Q: The target is a type II toxin-antitoxin system VapC family toxin from Methanomicrobium sp.: MIIFDTNFLIDLTSRNKKVHERALKKYIELSTSGEILSTTFVSILELYKGAYRLTNTKAAIDLIYWITDLFVVIDFSDKYYDAYGQLSAQLKKIGLPVGKFDELIIAMAIINEAKIVTNDEGFQKVHRLNTYRNLELMTY

The starting nanobody, numbered sequentially, is: QVQLVESGGGLVQAGGSLRLSCAASGSNSRINLFGWYRQAPGKQRELVAAIFLPFPALYADSVKGRFTLSRDNAKNTVYLQMNSLKPEDTAVYYCNVQKRQEYWGQGTQVTVSS

Structure prediction before any mutation:
Amino acid sequence: MIIFDTNFLIDLTSRNKKVHERALKKYIELSTSGEILSTTFVSILELYKGAYRLTNTKAAIDLIYWITDLFVVIDFSDKYYDAYGQLSAQLKKIGLPVGKFDELIIAMAIINEAKIVTNDEGFQKVHRLNTYRNLELMTY
Amino acid sequence: QVQLVESGGGLVQAGGSLRLSCAASGSNSRINLFGWYRQAPGKQRELVAAIFLPFPALYADSVKGRFTLSRDNAKNTVYLQMNSLKPEDTAVYYCNVQKRQEYWGQGTQVTVSS
Repeated sequence: MIIFDTNFLIDLTSRNKKVHERALKKYIELSTSGEILSTTFVSILELYKGAYRLTNTKAAIDLIYWITDLFVVIDFSDKYYDAYGQLSAQLKKIGLPVGKFDELIIAMAIINEAKIVTNDEGFQKVHRLNTYRNLELMTY
Repeated sequence: QVQLVESGGGLVQAGGSLRLSCAASGSNSRINLFGWYRQAPGKQRELVAAIFLPFPALYADSVKGRFTLSRDNAKNTVYLQMNSLKPEDTAVYYCNVQKRQEYWGQGTQVTVSS
């Protein structure tokens, strides 16, 4: 299973041709790997939050619908509670600034034994922690 | 369930043209990402072109400027216009759709004679 983070979904719908093509090429490369291509409900919430800050809200929401057809959206479950709590507490203890939505995405990836597609430095900092070295990241 | 049917393959002389079609059926919702792949004998399948609407089509470097991908949403069909064909373009061409999972057509043979 592969989880694409929120910034990947934003880049996939970017009006910047280079940004869009870089994301699309990575998606296509992985689409034939035999892995389940996924995103989280967390990323969908973040996209909706961003959409309602735009003048053309309808166009932004239409793009979200078109993205969700490309992915299996992983819904919330109570199986993530303990992993989120442990991760969030450890990150606070060491003063590592990772956003709360990103913490939840990481917890979901750990529980699903998923690889994460991300360019986010915060995810790479978590991966460098000894406890989370088995978390597999892919850049694009 | 998405079902894909390719057509328009055949034999053509180098420098000639072909138009491939891929008709999609069995989906009640919009299909947003279509791709064409090709596989030559003894080689791995490679991406030729893809379109994620409403964005411009993406092309492999080997076909850029010669091939044009287009879509007819009313017919739920994509077309690959192949111009200035070369013997190196000889392959089985496959249509692909991404909709939570991958769907493939049966393939259509394109043969370019020198």

A: All structures and binding outcomes here are computed predictions, with no experiment behind them.

Q: How does P54L+F55E+E102K compare with the start?

A: It comes out behind in the prediction. Binder Pro54 rests on target Leu63 and Trp66, whereas leucine finds no lasting partner. Binder Phe55 covers target Thr13, His20 and Leu63, but glutamate keeps only His20. The lost packing may outweigh a new hydrogen bond from Lys102 to target Ser31.

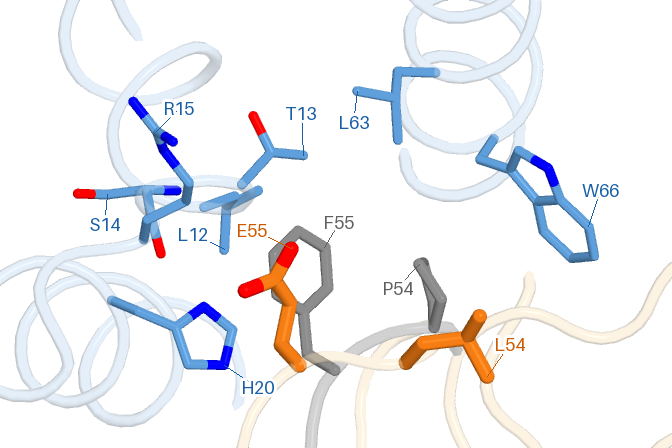
F55E+P54L near target His20, Leu63 and Trp66, with old side chains gray, new ones orange and target residues blue. Only one of the repeated predictions is pictured each time, with dashes for its possible hydrogen bonds; the description keeps to bonds found in a majority of the models.

Q: What about R30F+L33W+F55T?

A: This candidate falls far behind in the prediction, with no reliable placement on the target. Binder Leu33 normally nestles against target Leu24, Tyr27 and Leu70, where tryptophan may be too bulky, though the other swaps could also be responsible.

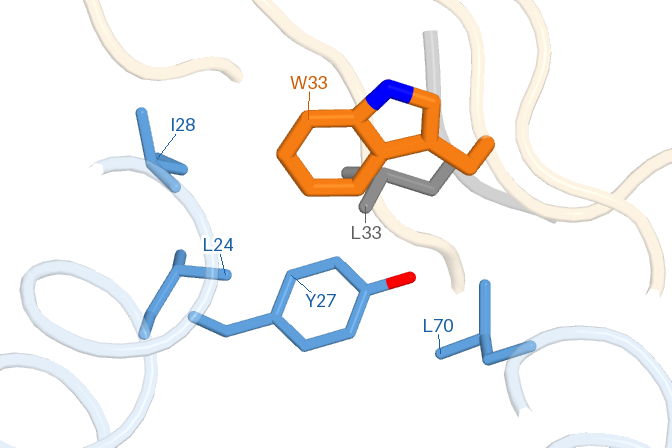
L33W beside target Leu24, Tyr27 and Leu70.

Q: And S29K+Q98S+E102Q?

A: Predicted binding is about the same. In CDR3, Ser98 gives up most of glutamine's packing on target Tyr27 and Ser31, while Gln102 settles against Ser31, perhaps compensating. Binder position 29 makes little contact either way. The start remains the current lead.

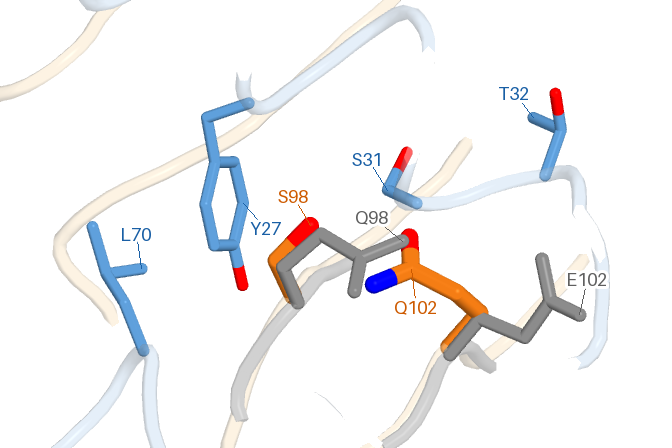
Q98S+E102Q near target Tyr27 and Ser31.

Q: What does F55D+L58Q+E102N do?

A: It is predicted to bind far more weakly, and its position is uncertain. In the current lead, CDR2's Leu58 lies along target Glu21, Leu24 and Lys25. Making both it and Phe55 polar plausibly removes useful hydrophobic surface.

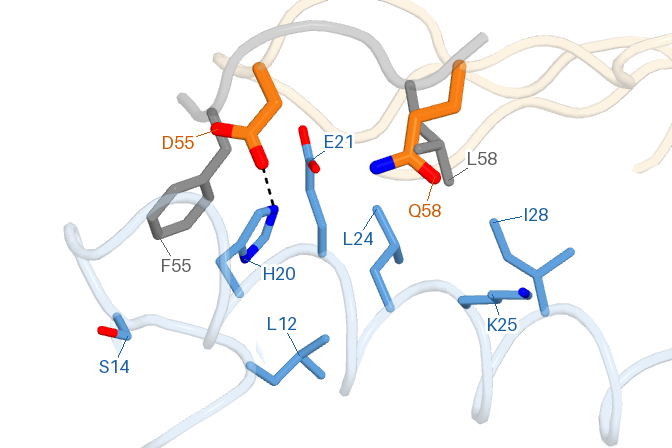
F55D+L58Q near target His20, Glu21, Leu24 and Lys25.

Q: How does N32P+Q98D+R100K fare?

A: It comes out ahead in the prediction and becomes the current lead. In CDR1, Pro32 keeps asparagine's contact with target Trp66 and adds Asp69 and Leu70. Binder Asp98 hydrogen-bonds to target Tyr27, where glutamine only packed. Binder Arg100 had a backbone bond to target Asp69; Lys100 pairs backbones with Leu70, and its side chain bonds to the backbone of Thr68 and Phe71. Binder Arg30 also gains a salt bridge to target Asp69. This candidate cannot separate the swaps' contributions.

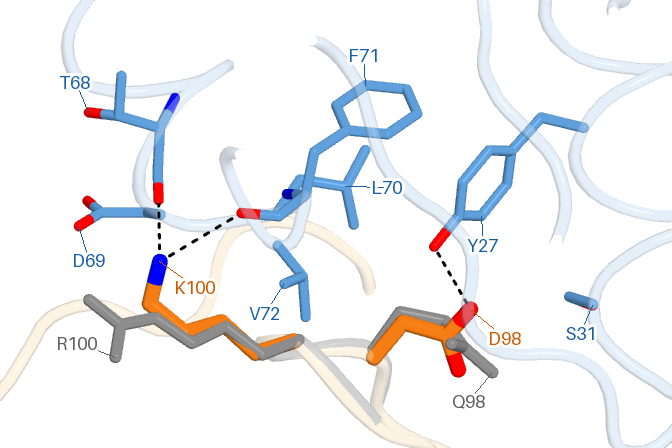
R100K+Q98D near target Tyr27, Thr68, Leu70 and Phe71.

Q: What happens with P54L+L58D+D98E?

A: Predicted binding is much weaker, with no dependable arrangement to inspect. Binder Asp58 would put a negative charge near target Glu21, where leucine packed, but that is only one possible cause.

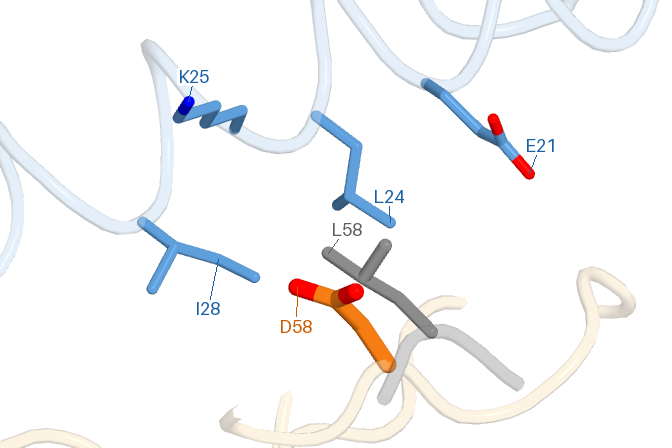
L58D beside target Glu21, Leu24 and Lys25.

Q: And K100I alone?

A: It lands far behind in the prediction. Binder Ile100 makes backbone bonds with target Asp69 and Leu70 and touches Phe71, but its side chain cannot donate hydrogen bonds. Lysine's bonds to the backbone of target Thr68 and Phe71 therefore seem important.

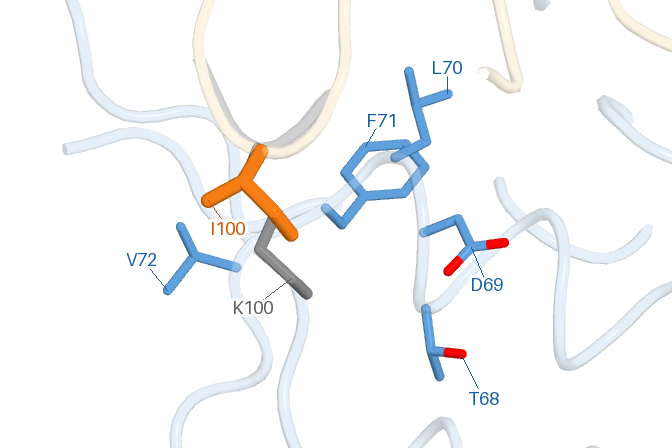
K100I beside target Thr68, Asp69, Leu70 and Phe71.

Q: What does R30F do?

A: It is predicted to bind much more weakly. Binder Phe30 still meets target Trp66 but loses Tyr65 and the Asp69 salt bridge. The bond from binder Asp98 to target Tyr27 also disappears, suggesting that arginine helps seat the wider interface.

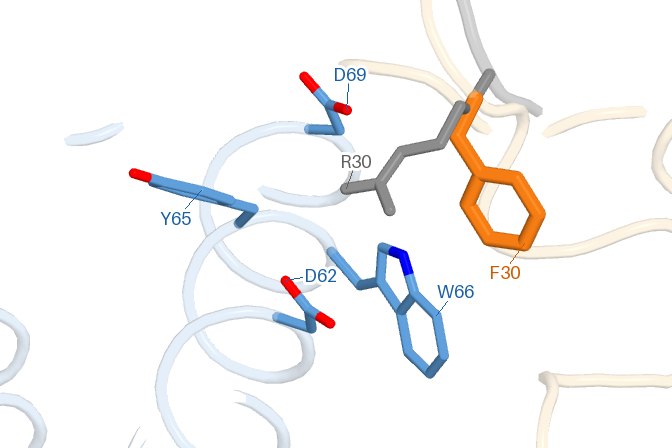
R30F near target Tyr65, Trp66 and Asp69.

Q: How about L58N?

A: The prediction puts it far behind. Binder Asn58 only grazes target Glu21 and Leu24, and binder Phe52 loses Leu24 too. This stretch of helix appears to need leucine's nonpolar surface.

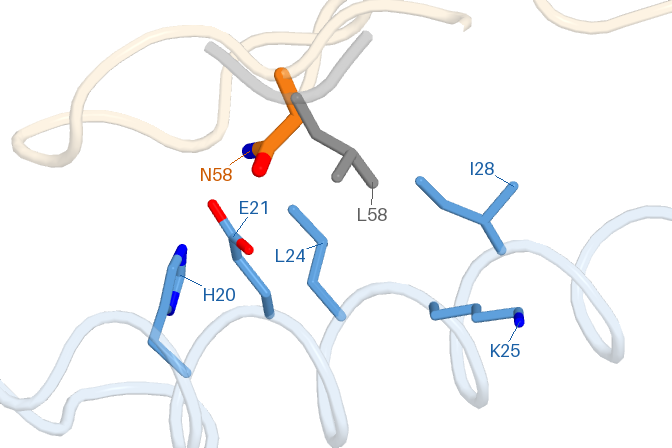
L58N near target Glu21, Leu24 and Lys25.

Q: Where does R30S+F55L+D98R land?

A: It comes out behind in the prediction. Binder Arg98 keeps a hydrogen bond to target Tyr27 and adds contacts with Ser31 and Leu70. However, Ser30 loses the salt bridge to target Asp69, a likely cost, and Leu55 misses target Leu63.

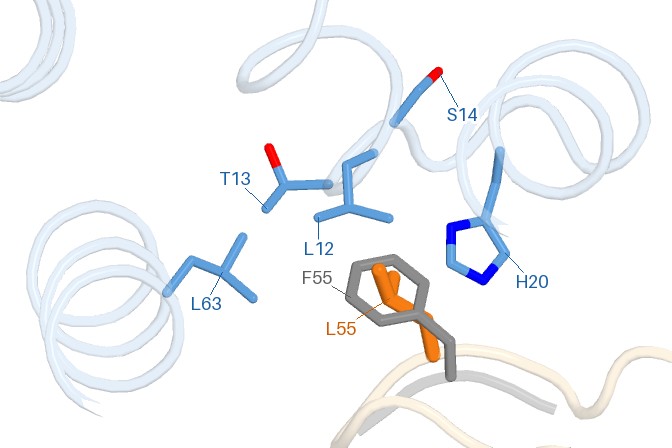
F55L near target Thr13, His20 and Leu63.

Q: And R30L+L33D+F52S?

A: Modelled binding is far weaker, and no trustworthy complex emerges. In the current lead, binder Leu33 and Phe52 together cover target Leu12, Leu24, Tyr27, Trp66 and Leu70. Aspartate and serine probably suit that oily patch poorly, while Leu30 cannot form a salt bridge.

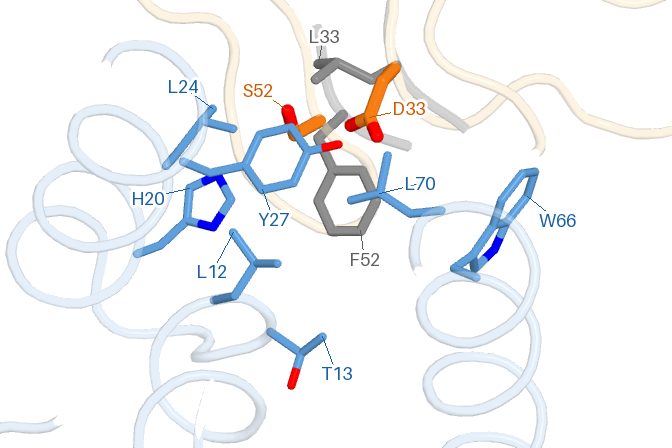
F52S+L33D laid onto the earlier design's pose, near target Leu12, Leu24, Tyr27 and Leu70.

Q: What does F55Y change?

A: It comes out level in the prediction and is not kept. Binder Tyr55 preserves the ring's contacts with target Thr13, His20 and Leu63. Its added hydrogen bond to the Thr13 backbone brings no evident benefit.

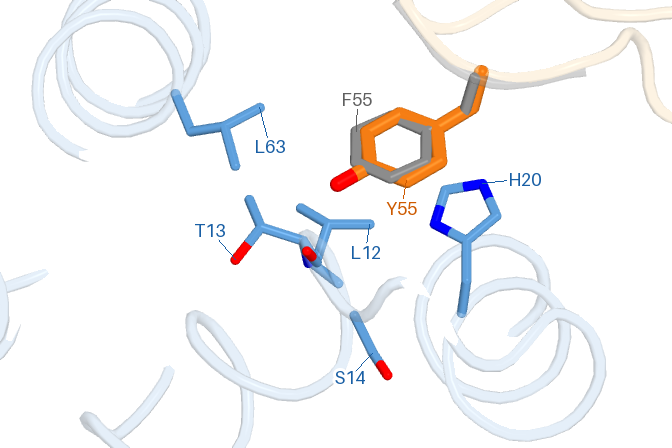
F55Y beside target Thr13, His20 and Leu63.

Q: And F55L by itself?

A: Predicted binding is again essentially unchanged, so Phe55 stays. Leucine keeps target Thr13 and His20 but loses Leu63, while binder Phe52 picks up Thr13 and His20. This suggests that the setback with R30S+F55L+D98R involves its other swaps.

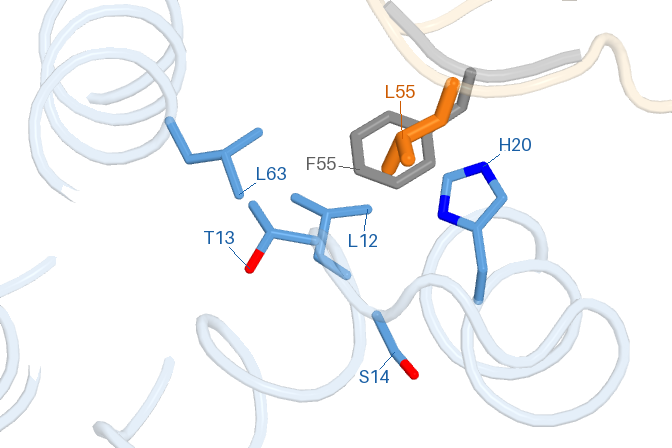
F55L beside target Thr13, His20 and Leu63.

Q: How does P32R+L53V+F55I do?

A: It drops far behind in the prediction, too uncertainly placed for its contacts to explain why. Binder Pro32 and Leu53 both lean on target Trp66 in the current lead, and replacing them might disturb that fit or the loop shapes.

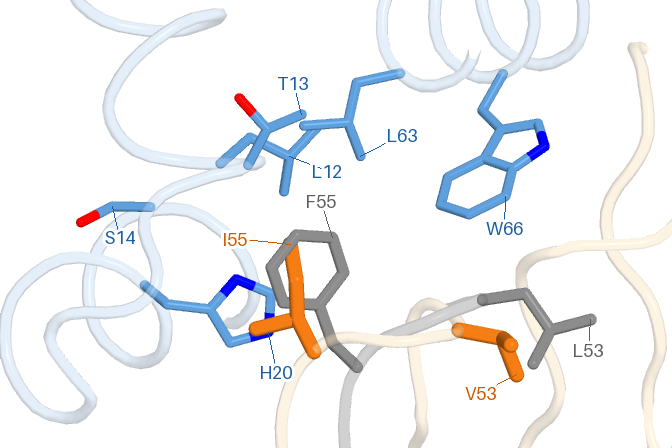
F55I+L53V near target His20, Leu63 and Trp66.

Q: What about P54D?

A: It is predicted to bind more tightly and becomes the current lead. Binder Asp54 trades proline's packing on target Leu63 for a salt bridge with Arg15, in a target loop. Nearby, binder Phe52 shifts from target Leu24 and Trp66 to Thr13 and His20, while binder Leu33 regains Leu24. The charge pairing is the likeliest reason, though repacking may contribute.

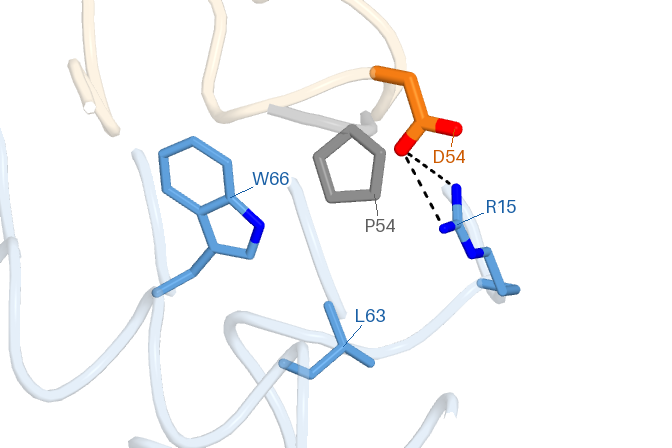
P54D near target Arg15, Leu63 and Trp66.

Q: What comes of P32L+A50I+D98S?

A: Much weaker binding is predicted. Binder Leu32 touches target Trp66 instead of Asp69 and Leu70, and Ser98 lacks the hydrogen bond to target Tyr27. Binder Ile50 meets target Ile28 more fully than alanine does, apparently without making up the difference.

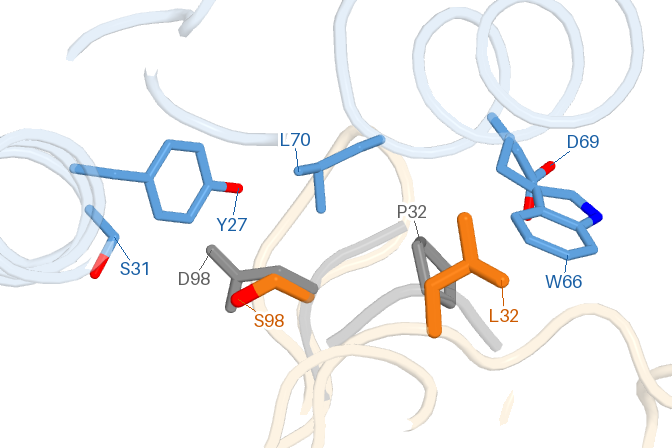
P32L+D98S near target Tyr27, Trp66, Asp69 and Leu70.

Q: And F55L+P56G+K99T?

A: This candidate trails far behind in the prediction. Binder Gly56 exchanges proline's contact with target Lys17 for a backbone bond to His20, and Thr99 bonds to target Asp69's backbone. But Leu55 loses target Ser14, Arg15 and Leu63, and binder Asp54 loses its salt bridge. Since F55L alone is neutral in the earlier lead, glycine may be loosening CDR2, or the ring may matter more beside Asp54.

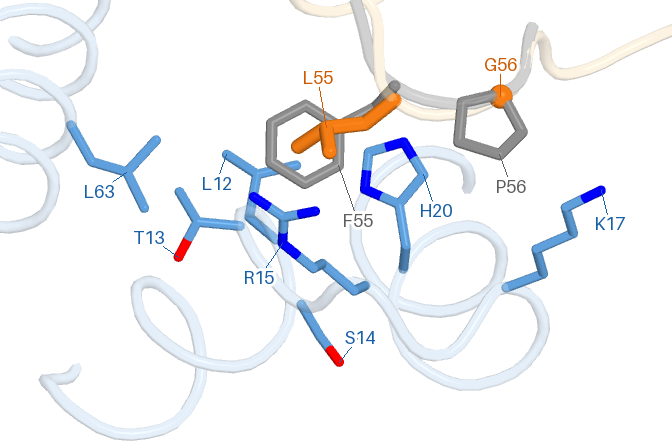
F55L+P56G near target Arg15, Lys17 and His20.

Q: How does R30Y compare?

A: It is predicted to bind far more weakly. Binder Tyr30 keeps target Trp66 but loses the Asp69 salt bridge, and binder Lys100 loses bonds to target Leu70 and Phe71. As with phenylalanine, a ring seems no substitute for the positive charge.

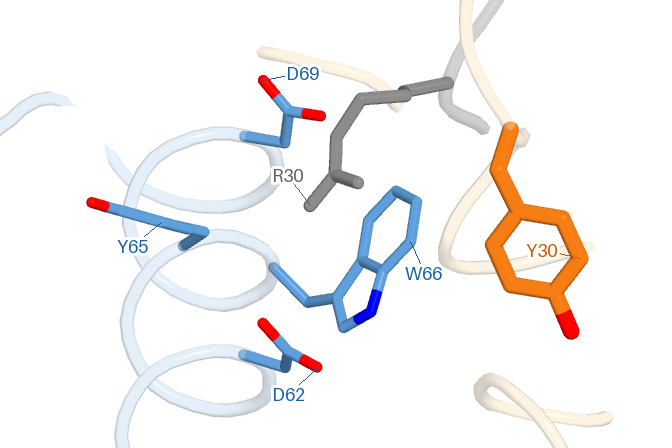
R30Y near target Trp66 and Asp69.

Q: Which design is best overall?

A: The one carrying N32P+P54D+Q98D+R100K, which comes out far ahead of the start in the prediction and has a confidently modelled interface: QVQLVESGGGLVQAGGSLRLSCAASGSNSRIPLFGWYRQAPGKQRELVAAIFLDFPALYADSVKGRFTLSRDNAKNTVYLQMNSLKPEDTAVYYCNVDKKQEYWGQGTQVTVSS

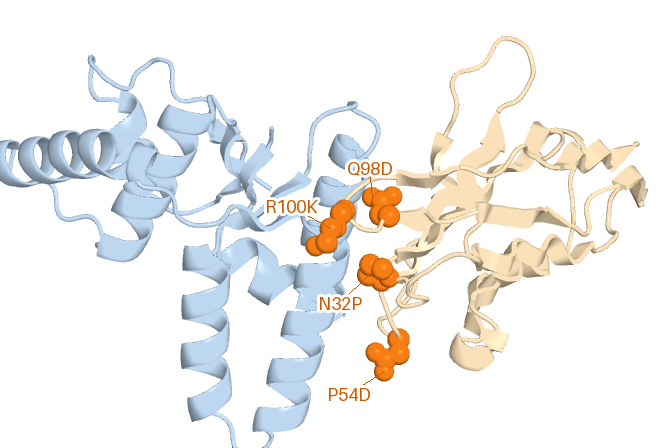
The whole final complex, with the target pale blue, the binder pale orange and side chains changed from the start as orange spheres.

Q: What does this target want from a binder?

A: The predictions favor a hydrophobic center with well-placed charges around it. Binder Leu33, Phe52 and Leu58 together cover target Leu12, Leu24, Tyr27 and Leu70. Position 55 suits a sizeable hydrophobic side chain against target Thr13 and His20, with tyrosine and leucine tolerated at least alongside Pro54.

Single swaps support binder Arg30 facing target Asp69, Asp54 facing target Arg15, and Lys100 reaching the target backbone at Thr68 and Phe71. Binder Pro32 on target Asp69 and Leu70, and Asp98 bonded to target Tyr27, also look useful, though neither is tested alone.

The predictions disfavor aromatic replacements for Arg30, isoleucine at 100 and polar residues at 58. Less certainly, since the evidence comes from combined swaps, they argue against acidic residues at 33 or 55, serine at 52 and glycine at 56.